Interviewer: How does a small helical binder cover a greasy patch that is bordered by charged side chains and exposed loop backbone? That is the problem at this site on a 2Fe-2S ferredoxin-type domain-containing protein from Vibrio.

The target sequence is: MTVELVVNNKTNMVTKGESISDKAHSIEGAEFSCLKGKCGRCLVEVINGELGHLSNSELEFLKLMGLATDGKYRLLCQGIAKSNAVVRKF

The starting minibinder is: SSSEEDELYLRALRVFVEYIKKNGKPPENAEEFVEYMKQEGIKLPASELAEIYESFVEIYRKRKEREG

This is the structural model for those sequences.
């Protein structure tokens, strides 16, 4: 029922299939603010694994910032914990 | 409302990118950014605008460092 989300070498256990924004208060190693994919505070690089589809606001944010939209960079608050993942603060 | 606020954040980002295109660099500090956003009609509280500035500038600078 849980998966491992590693953020800046801090291991977090998250419920499988749950939106990461729902657990933002307990995620160690990440910075969150708006939780809506628009402020950029939670921007991470995906080192291993995946976090589901990119939201529309996340896609627009990444495009405006000139960052890849193929899943290499994510706004962590827009992610879904489907399997084990390793991310690093941008 | 929440959806109107979400649109304001993305508008602020577009205005930030346009500022850089016009001036060759981001606003020098949060105060300058906040004043510019108000001038452009971005109706977010000054404290939120200052936080966005710090986030936007950090990402912009790191993006440039990685890409050259």
């Amino acid at each position: 029922m849980t998966v491992e989300l590693v953020v800046n070498n801090k291991t977090n256990m998250v419920t499988k299939g749950e939106s990461i924004s729902d657990k933002a208060h307990s995620i160690e190693g990440a910075e969150f603010s708006c939780l809506k994919g628009k402020c950029g505070r939670c921007l991470v690089e995906v080192i291993n694994g995946e976090l589901g589809h990119l939201s529309n606001s996340e896609l627009e944010f990444l495009k405006l910032m000139g960052l890849a939209t193929d899943g290499k960079y994510r706004l962590l608050c827009q992610g879904i914990a489907k399997s084990n993942a390793v991310v690093r603060k941008f | 409302s929440s959806s109107e606020e979400d649109e304001l954040y993305l508008r602020a980002l577009r205005v930030f990118v346009e500022y850089i295109k016009k001036n060759g660099k981001p606003p020098e500090n949060a105060e300058e950014f906040v004043e510019y956003m108000k001038q452009e009609g971005i109706k977010l509280p000054a404290s939120e605008l200052a936080e966005i500035y710090e986030s936007f500038v950090e990402i912009y600078r790191k993006r440039k460092e990685r890409e050259g």

Designer: It begins with two helices against the site. Leu13 on the first, and Phe56 and Ile59 on the third, meet the target's Phe61 and Met65, while charged residues pair up around the edge. All structures and outcomes here come from computation, not measurement. Each trial changes the binder and is compared with the parent, the best design so far.

Interviewer: What happens with phenylalanine in place of Leu13, lysine in place of Arg14 and aspartate in place of Ile59?

Designer: Predicted affinity is far lower, and no reliable bound arrangement emerges. Ile59 normally sits against the target's Gly40, Leu43, Phe61 and Met65. Burying a carboxylate there is plausibly costly, though the other changes may contribute.

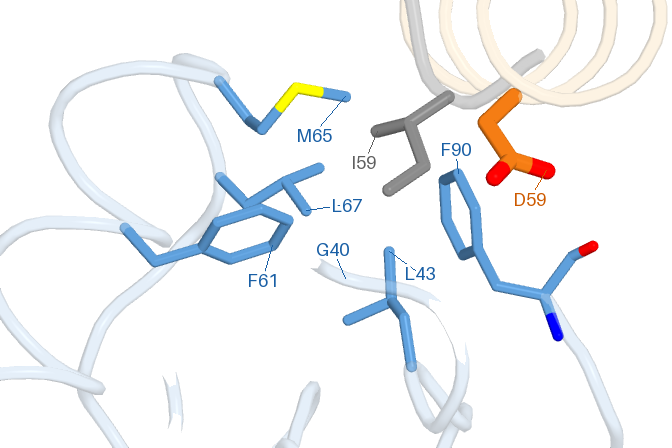
Aspartate in place of Ile59 near target Leu43, Phe61 and Met65, with the old side chain gray, the new orange and target residues blue. Throughout, dashed lines are the polar contacts of just the one model drawn; the text goes by what most predictions agree on, which may be fewer bonds.

Interviewer: And aspartate in place of Glu5, valine in place of Asp6 and histidine in place of Phe56?

Designer: They are about level by the score, so the parent stays. The salt bridge to target Lys38 moves from position 6 to position 5, perhaps an even trade. His56 keeps the target's Phe61 and Met65 but loses Cys39.

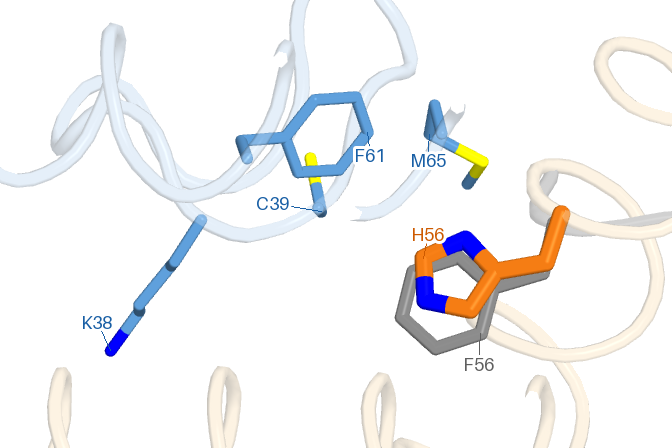
Histidine in place of Phe56, near target Cys39, Phe61 and Met65.

Interviewer: What about lysine in place of Arg14 and isoleucine in place of Ser55?

Designer: This is predicted to bind better and becomes the parent. Ser55 hydrogen-bonds to the backbone of target Cys39 and Arg41, whereas Ile55 lies against both and the intervening Gly40. Lys14 keeps target Leu64 without the Glu60 salt bridge, and binder Phe56 leaves target Cys39. Nonpolar coverage of the loop may outweigh those losses.

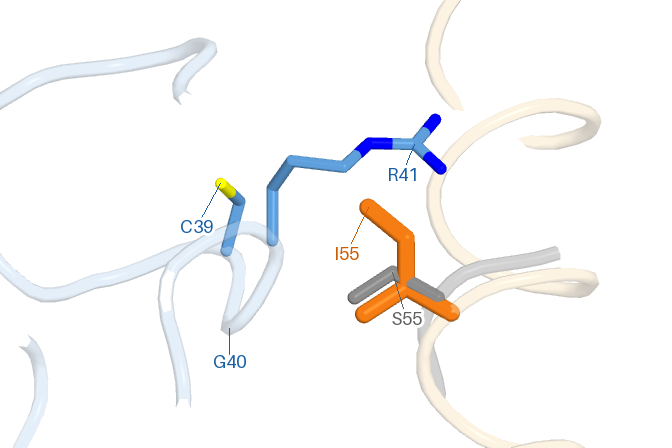
Isoleucine in place of Ser55, beside target Cys39, Gly40 and Arg41.

Interviewer: Glycine in place of Arg63, with lysine in place of Glu67?

Designer: That pair is expected to hurt greatly. Arg63 hydrogen-bonds to the target's Met65 backbone and rests on its Gly66 and Leu67. Glycine gives this up and may also loosen the helix. Position 67 only grazes the target either way.

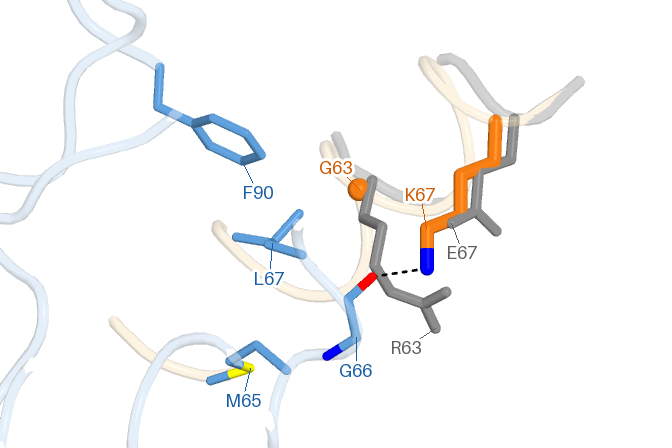
Glycine in place of Arg63 and lysine in place of Glu67, near target Met65, Gly66 and Leu67.

Interviewer: Suppose we have isoleucine in place of Phe56, phenylalanine in place of Ile59 and histidine in place of Arg66.

Designer: The result is far inferior by the score. Neither Ile56 nor Phe59 reaches target Phe61, and His66 loses the target's Glu45 and Phe90. Contacts also shift along the binder's first helix, suggesting that the centre needs the proper shape as well as hydrophobicity.

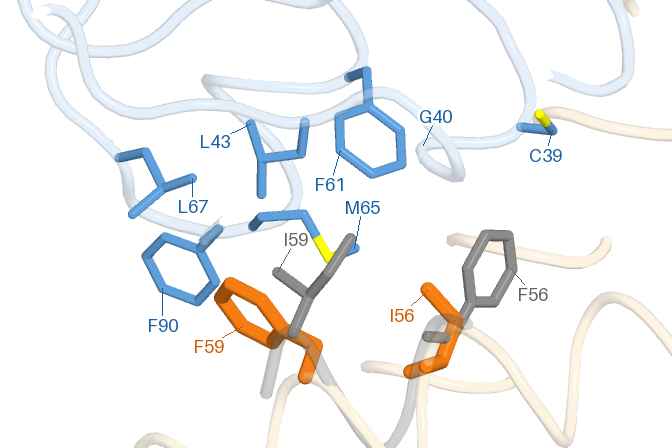
Phenylalanine in place of Ile59 and isoleucine in place of Phe56, near target Leu43, Phe61 and Met65.

Interviewer: How about phenylalanine in place of Ile55, arginine in place of Lys62 and proline in place of Arg63?

Designer: It is predicted to bind far worse, with no trustworthy model of the complex. In the parent, these positions hold the target's Cys39 loop, Phe90 and Met65 backbone. Proline lacks the amide hydrogen a helix needs, making it a likely but unproven cause.

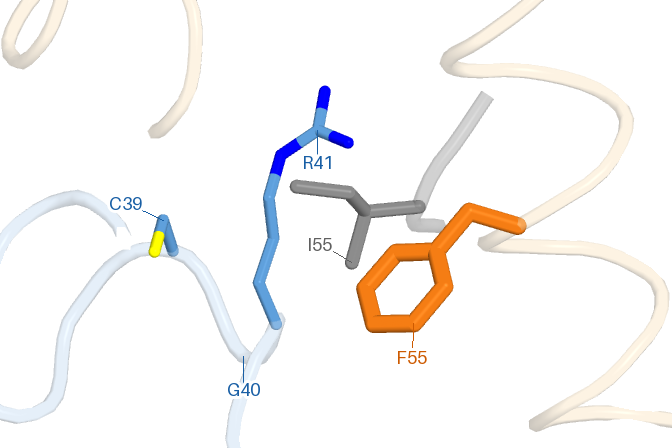
Phenylalanine in place of Ile55, beside target Cys39, Gly40 and Arg41.

Interviewer: What of arginine in place of Lys43 and lysine in place of Glu48?

Designer: Predicted affinity is higher, and both carry forward. Neither position, in a loop and the third helix respectively, steadily touches the target before or after. Elsewhere, Val17 gains target Leu64 and Asp6 loses its bridge to target Lys38. The contacts do not really explain the gain.

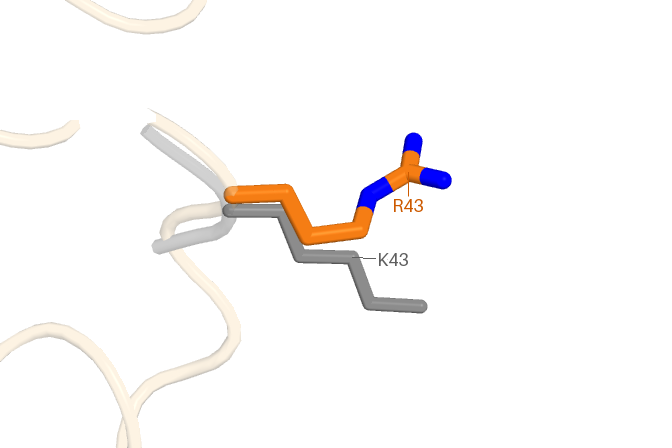
Arginine in place of Lys43, with no target residue near enough to show.

Interviewer: Aspartate in place of Glu51, together with threonine in place of Arg63?

Designer: These are expected to hurt. Glu51 hydrogen-bonds to target Ser33 and pairs with target Arg41, which aspartate merely brushes. Thr63 keeps target Leu67 but loses the backbone hydrogen bond. Both replacements may simply be too short.

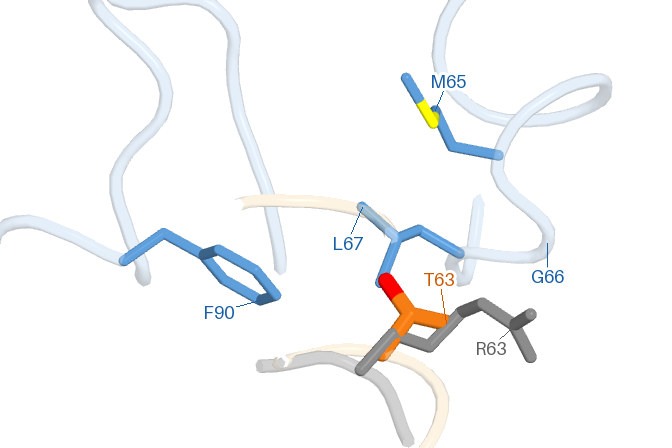
Threonine in place of Arg63, near target Met65, Gly66 and Leu67.

Interviewer: And methionine in place of both Lys62 and Arg66?

Designer: That design is inferior by the score. Both methionines still lean on target Phe90, but the hydrogen bonds to its backbone and to target Tyr73 disappear, as does the bridge to target Glu45. Nonpolar contact alone seems an incomplete substitute for this pair.

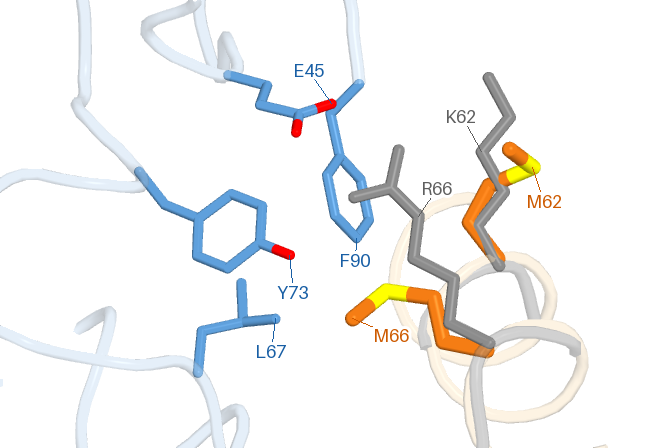
Methionine in place of Lys62 and Arg66, near target Glu45, Tyr73 and Phe90.

Interviewer: What about methionine in place of both Lys14 and Ile55?

Designer: Predicted affinity is much lower. Position 14 still meets target Leu64, while Met55 keeps the target's Cys39 and Arg41 but misses Gly40. Branched isoleucine may fit this loop better than a flexible chain, although so small a contact difference hardly explains so large a drop.

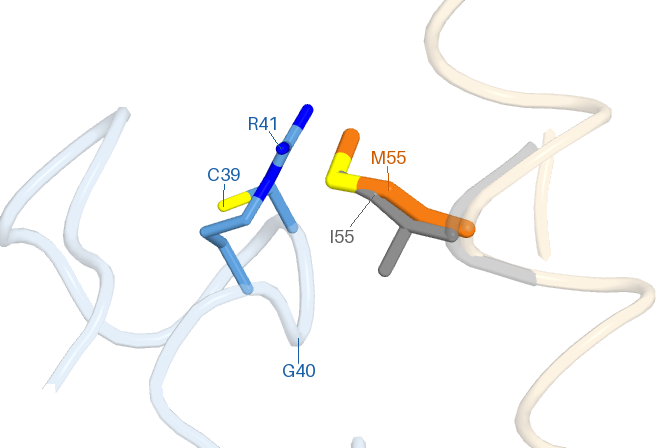
Methionine in place of Ile55, beside target Cys39, Gly40 and Arg41.

Interviewer: Take glutamate in place of Asp6, and threonine in place of both Glu51 and Arg63.

Designer: It is predicted to bind much worse. Glu6 touches target Lys36 without aspartate's salt bridge, and the threonines give up polar links to the target's Ser33, Arg41 and Met65 backbone. Binder Tyr9 also leaves target Cys39. These scattered losses probably add up.

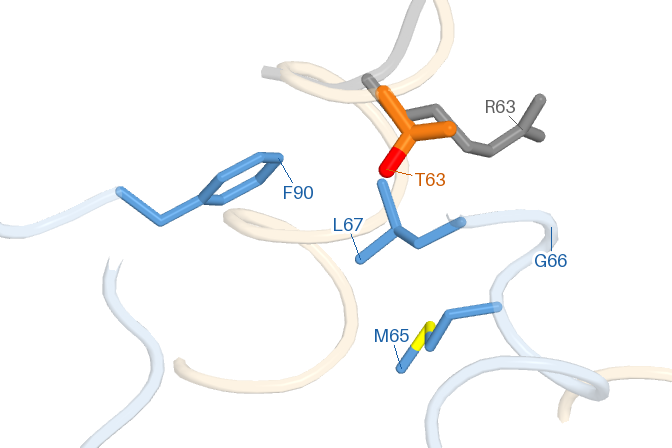
Threonine in place of Arg63, near target Met65, Gly66 and Leu67.

Interviewer: How do aspartate in place of Lys14, methionine in place of Val17 and glutamine in place of Arg66 fare?

Designer: They are inferior by the score. Asp14 keeps target Leu64 but may be repelled by the target's nearby Glu60. Met17 only skims that leucine, where valine rests against it. Gln66 retains the target's Tyr73 and Phe90 but not Glu45. No single cause stands out.

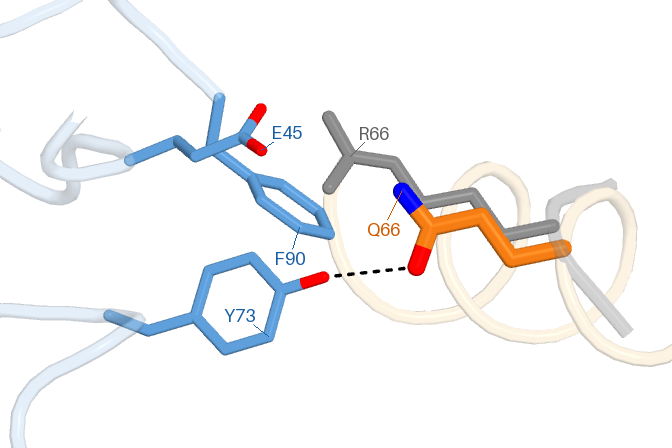
Glutamine in place of Arg66, near target Glu45, Tyr73 and Phe90.

Interviewer: Tyrosine in place of Lys14 and asparagine in place of Lys62?

Designer: The pair is predicted to bind worse. Tyr14 keeps target Leu64 and adds a hydrogen bond to target Glu60, while Asn62 holds target Phe90 much as lysine does. The contacts leave this outcome unexplained.

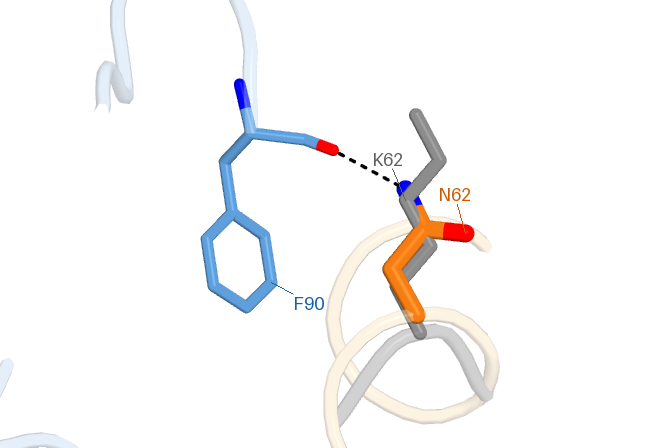
Asparagine in place of Lys62, beside target Phe90.

Interviewer: What about tyrosine in place of both Val17 and Phe56?

Designer: Predicted affinity is lower. Position 17 moves from the target's Leu64 to its Met65, Tyr56 loses target Phe61, and binder Ile59 loses target Gly40. The added bulk may nudge the helices out of their fit.

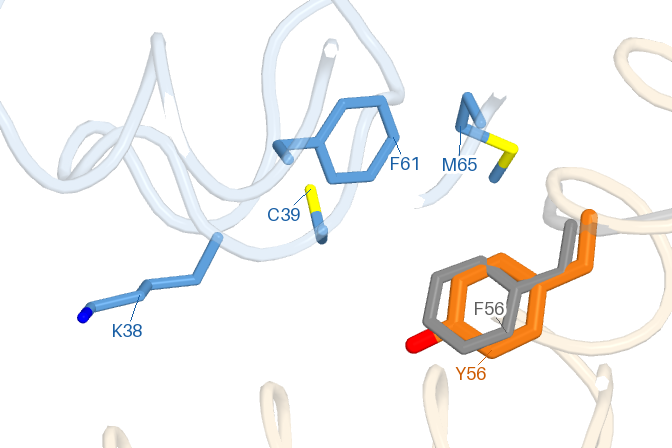
Tyrosine in place of Phe56, near target Cys39, Phe61 and Met65.

Interviewer: And glutamate in place of Asp6 with leucine in place of Arg66?

Designer: They are expected to make little difference, and the parent stays. Salt bridges to the target's Lys36 and Glu45 go, along with the hydrogen bond to its Tyr73, but Glu6 still touches target Lys36 and Lys38, and Leu66 covers target Phe90. Those outer polar links seem dispensable, perhaps because water competes for them.

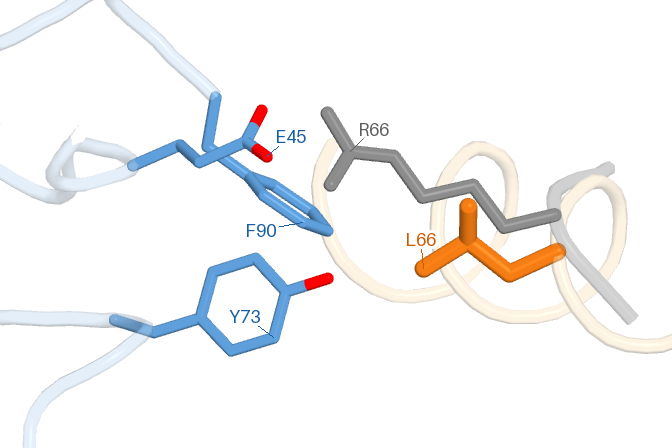
Leucine in place of Arg66, near target Glu45, Tyr73 and Phe90.

Interviewer: Suppose we have glycine in place of Asp6, threonine in place of Leu10 and tryptophan in place of Phe56.

Designer: This trial is superior by the score, and all three changes enter the parent. Gly6 gives up the bridge to target Lys36, while position 10 trades contact with target Glu60 for a hydrogen bond to target Lys38. Trp56 loses the target's Phe61, keeps Met65 and hydrogen-bonds to the Cys39 backbone. An indole offers both a nonpolar face and an NH donor, which may suit this boundary between patch and loop, though the credit belongs to the set.

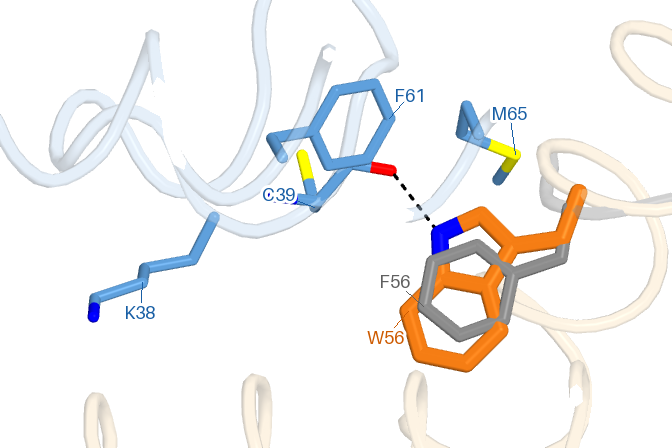
Tryptophan in place of Phe56, near target Cys39, Phe61 and Met65.

Interviewer: Proline in place of Ser2 and serine in place of Lys25?

Designer: Predicted affinity is essentially unchanged, so neither is kept. Proline loses only a glancing touch on target Lys36, and loop position 25 has no lasting contact either way.

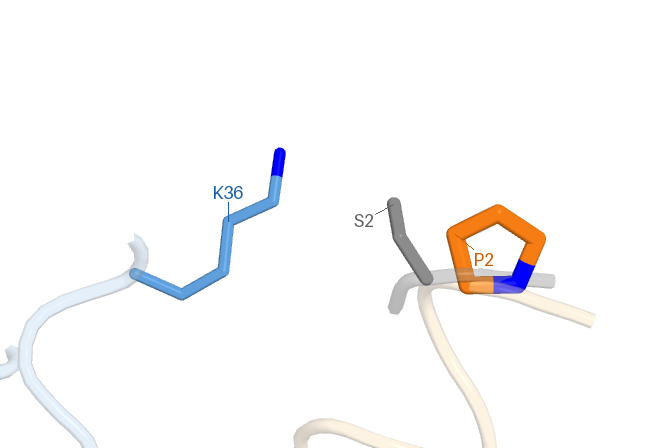
Proline in place of Ser2, near target Lys36.

Interviewer: What happens with glutamine in place of Gly6 and arginine in place of Ile59?

Designer: They are expected to hurt badly. Gln6 gains contact with the target's Lys36 and Lys38, and Arg59 hydrogen-bonds to its Gly40 and Arg41 backbone. However, Arg59 loses target Phe61, Tyr9 leaves target Cys34 and Cys39, and Trp56 leaves target Met65. New hydrogen bonds apparently cannot pay for a long, charged side chain in the hydrophobic centre.

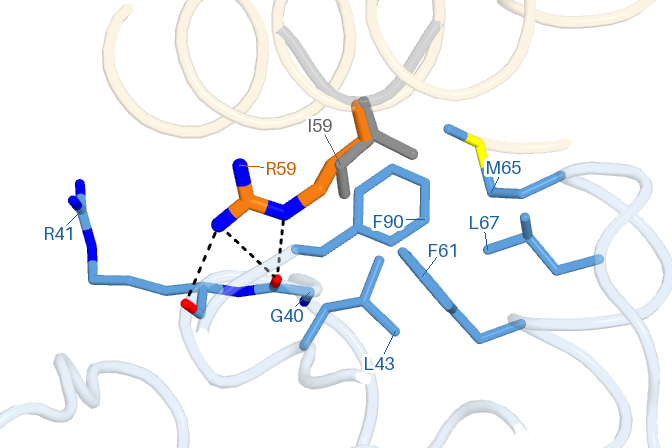
Arginine in place of Ile59, near target Gly40, Arg41, Phe61 and Met65.

Interviewer: Which design comes out best overall?

Designer: The one carrying Gly6, Thr10, Lys14, Arg43, Lys48, Ile55 and Trp56. It is predicted to bind far better than the start, with a confidently modelled interface.

Its sequence is: SSSEEGELYTRALKVFVEYIKKNGKPPENAEEFVEYMKQEGIRLPASKLAEIYEIWVEIYRKRKEREG

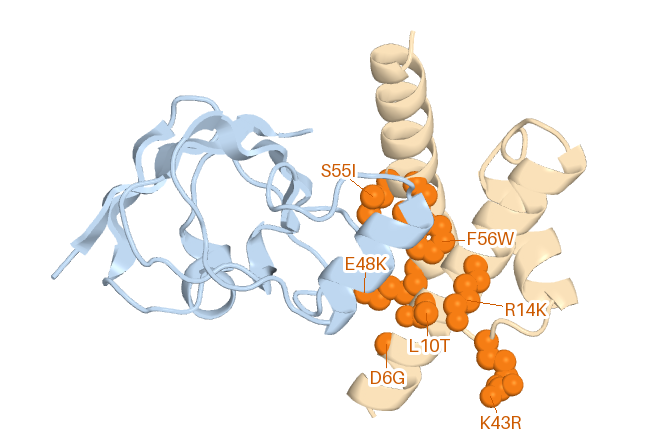
The whole final complex, with the target pale blue, the binder pale orange and side chains that differ from the start as orange spheres.

Interviewer: So what does this target want from a binder?

Designer: The predictions favor a closely fitted hydrophobic centre, though changes come in groups and each position's role is inferred. Leu13 and Ile59 cover the target's Phe61 and Met65. Along the target's Cys39 loop sit aromatic Tyr9, branched Ile55, and the hydrogen-bonding Thr10 and Trp56.

Around that centre, they favor long polar side chains: Glu51 for target Ser33 and Arg41, Lys62 for target Phe90, and Arg63 for the target's Met65 backbone. Lys14 lies on target Leu64 and, in the final model, pairs with target Glu60. Positions 6 and 66 look more forgiving. The predictions argue against charge or an aromatic ring at 59, methionine or phenylalanine at 55, shorter side chains at 51 and 63, and helix breakers at 63.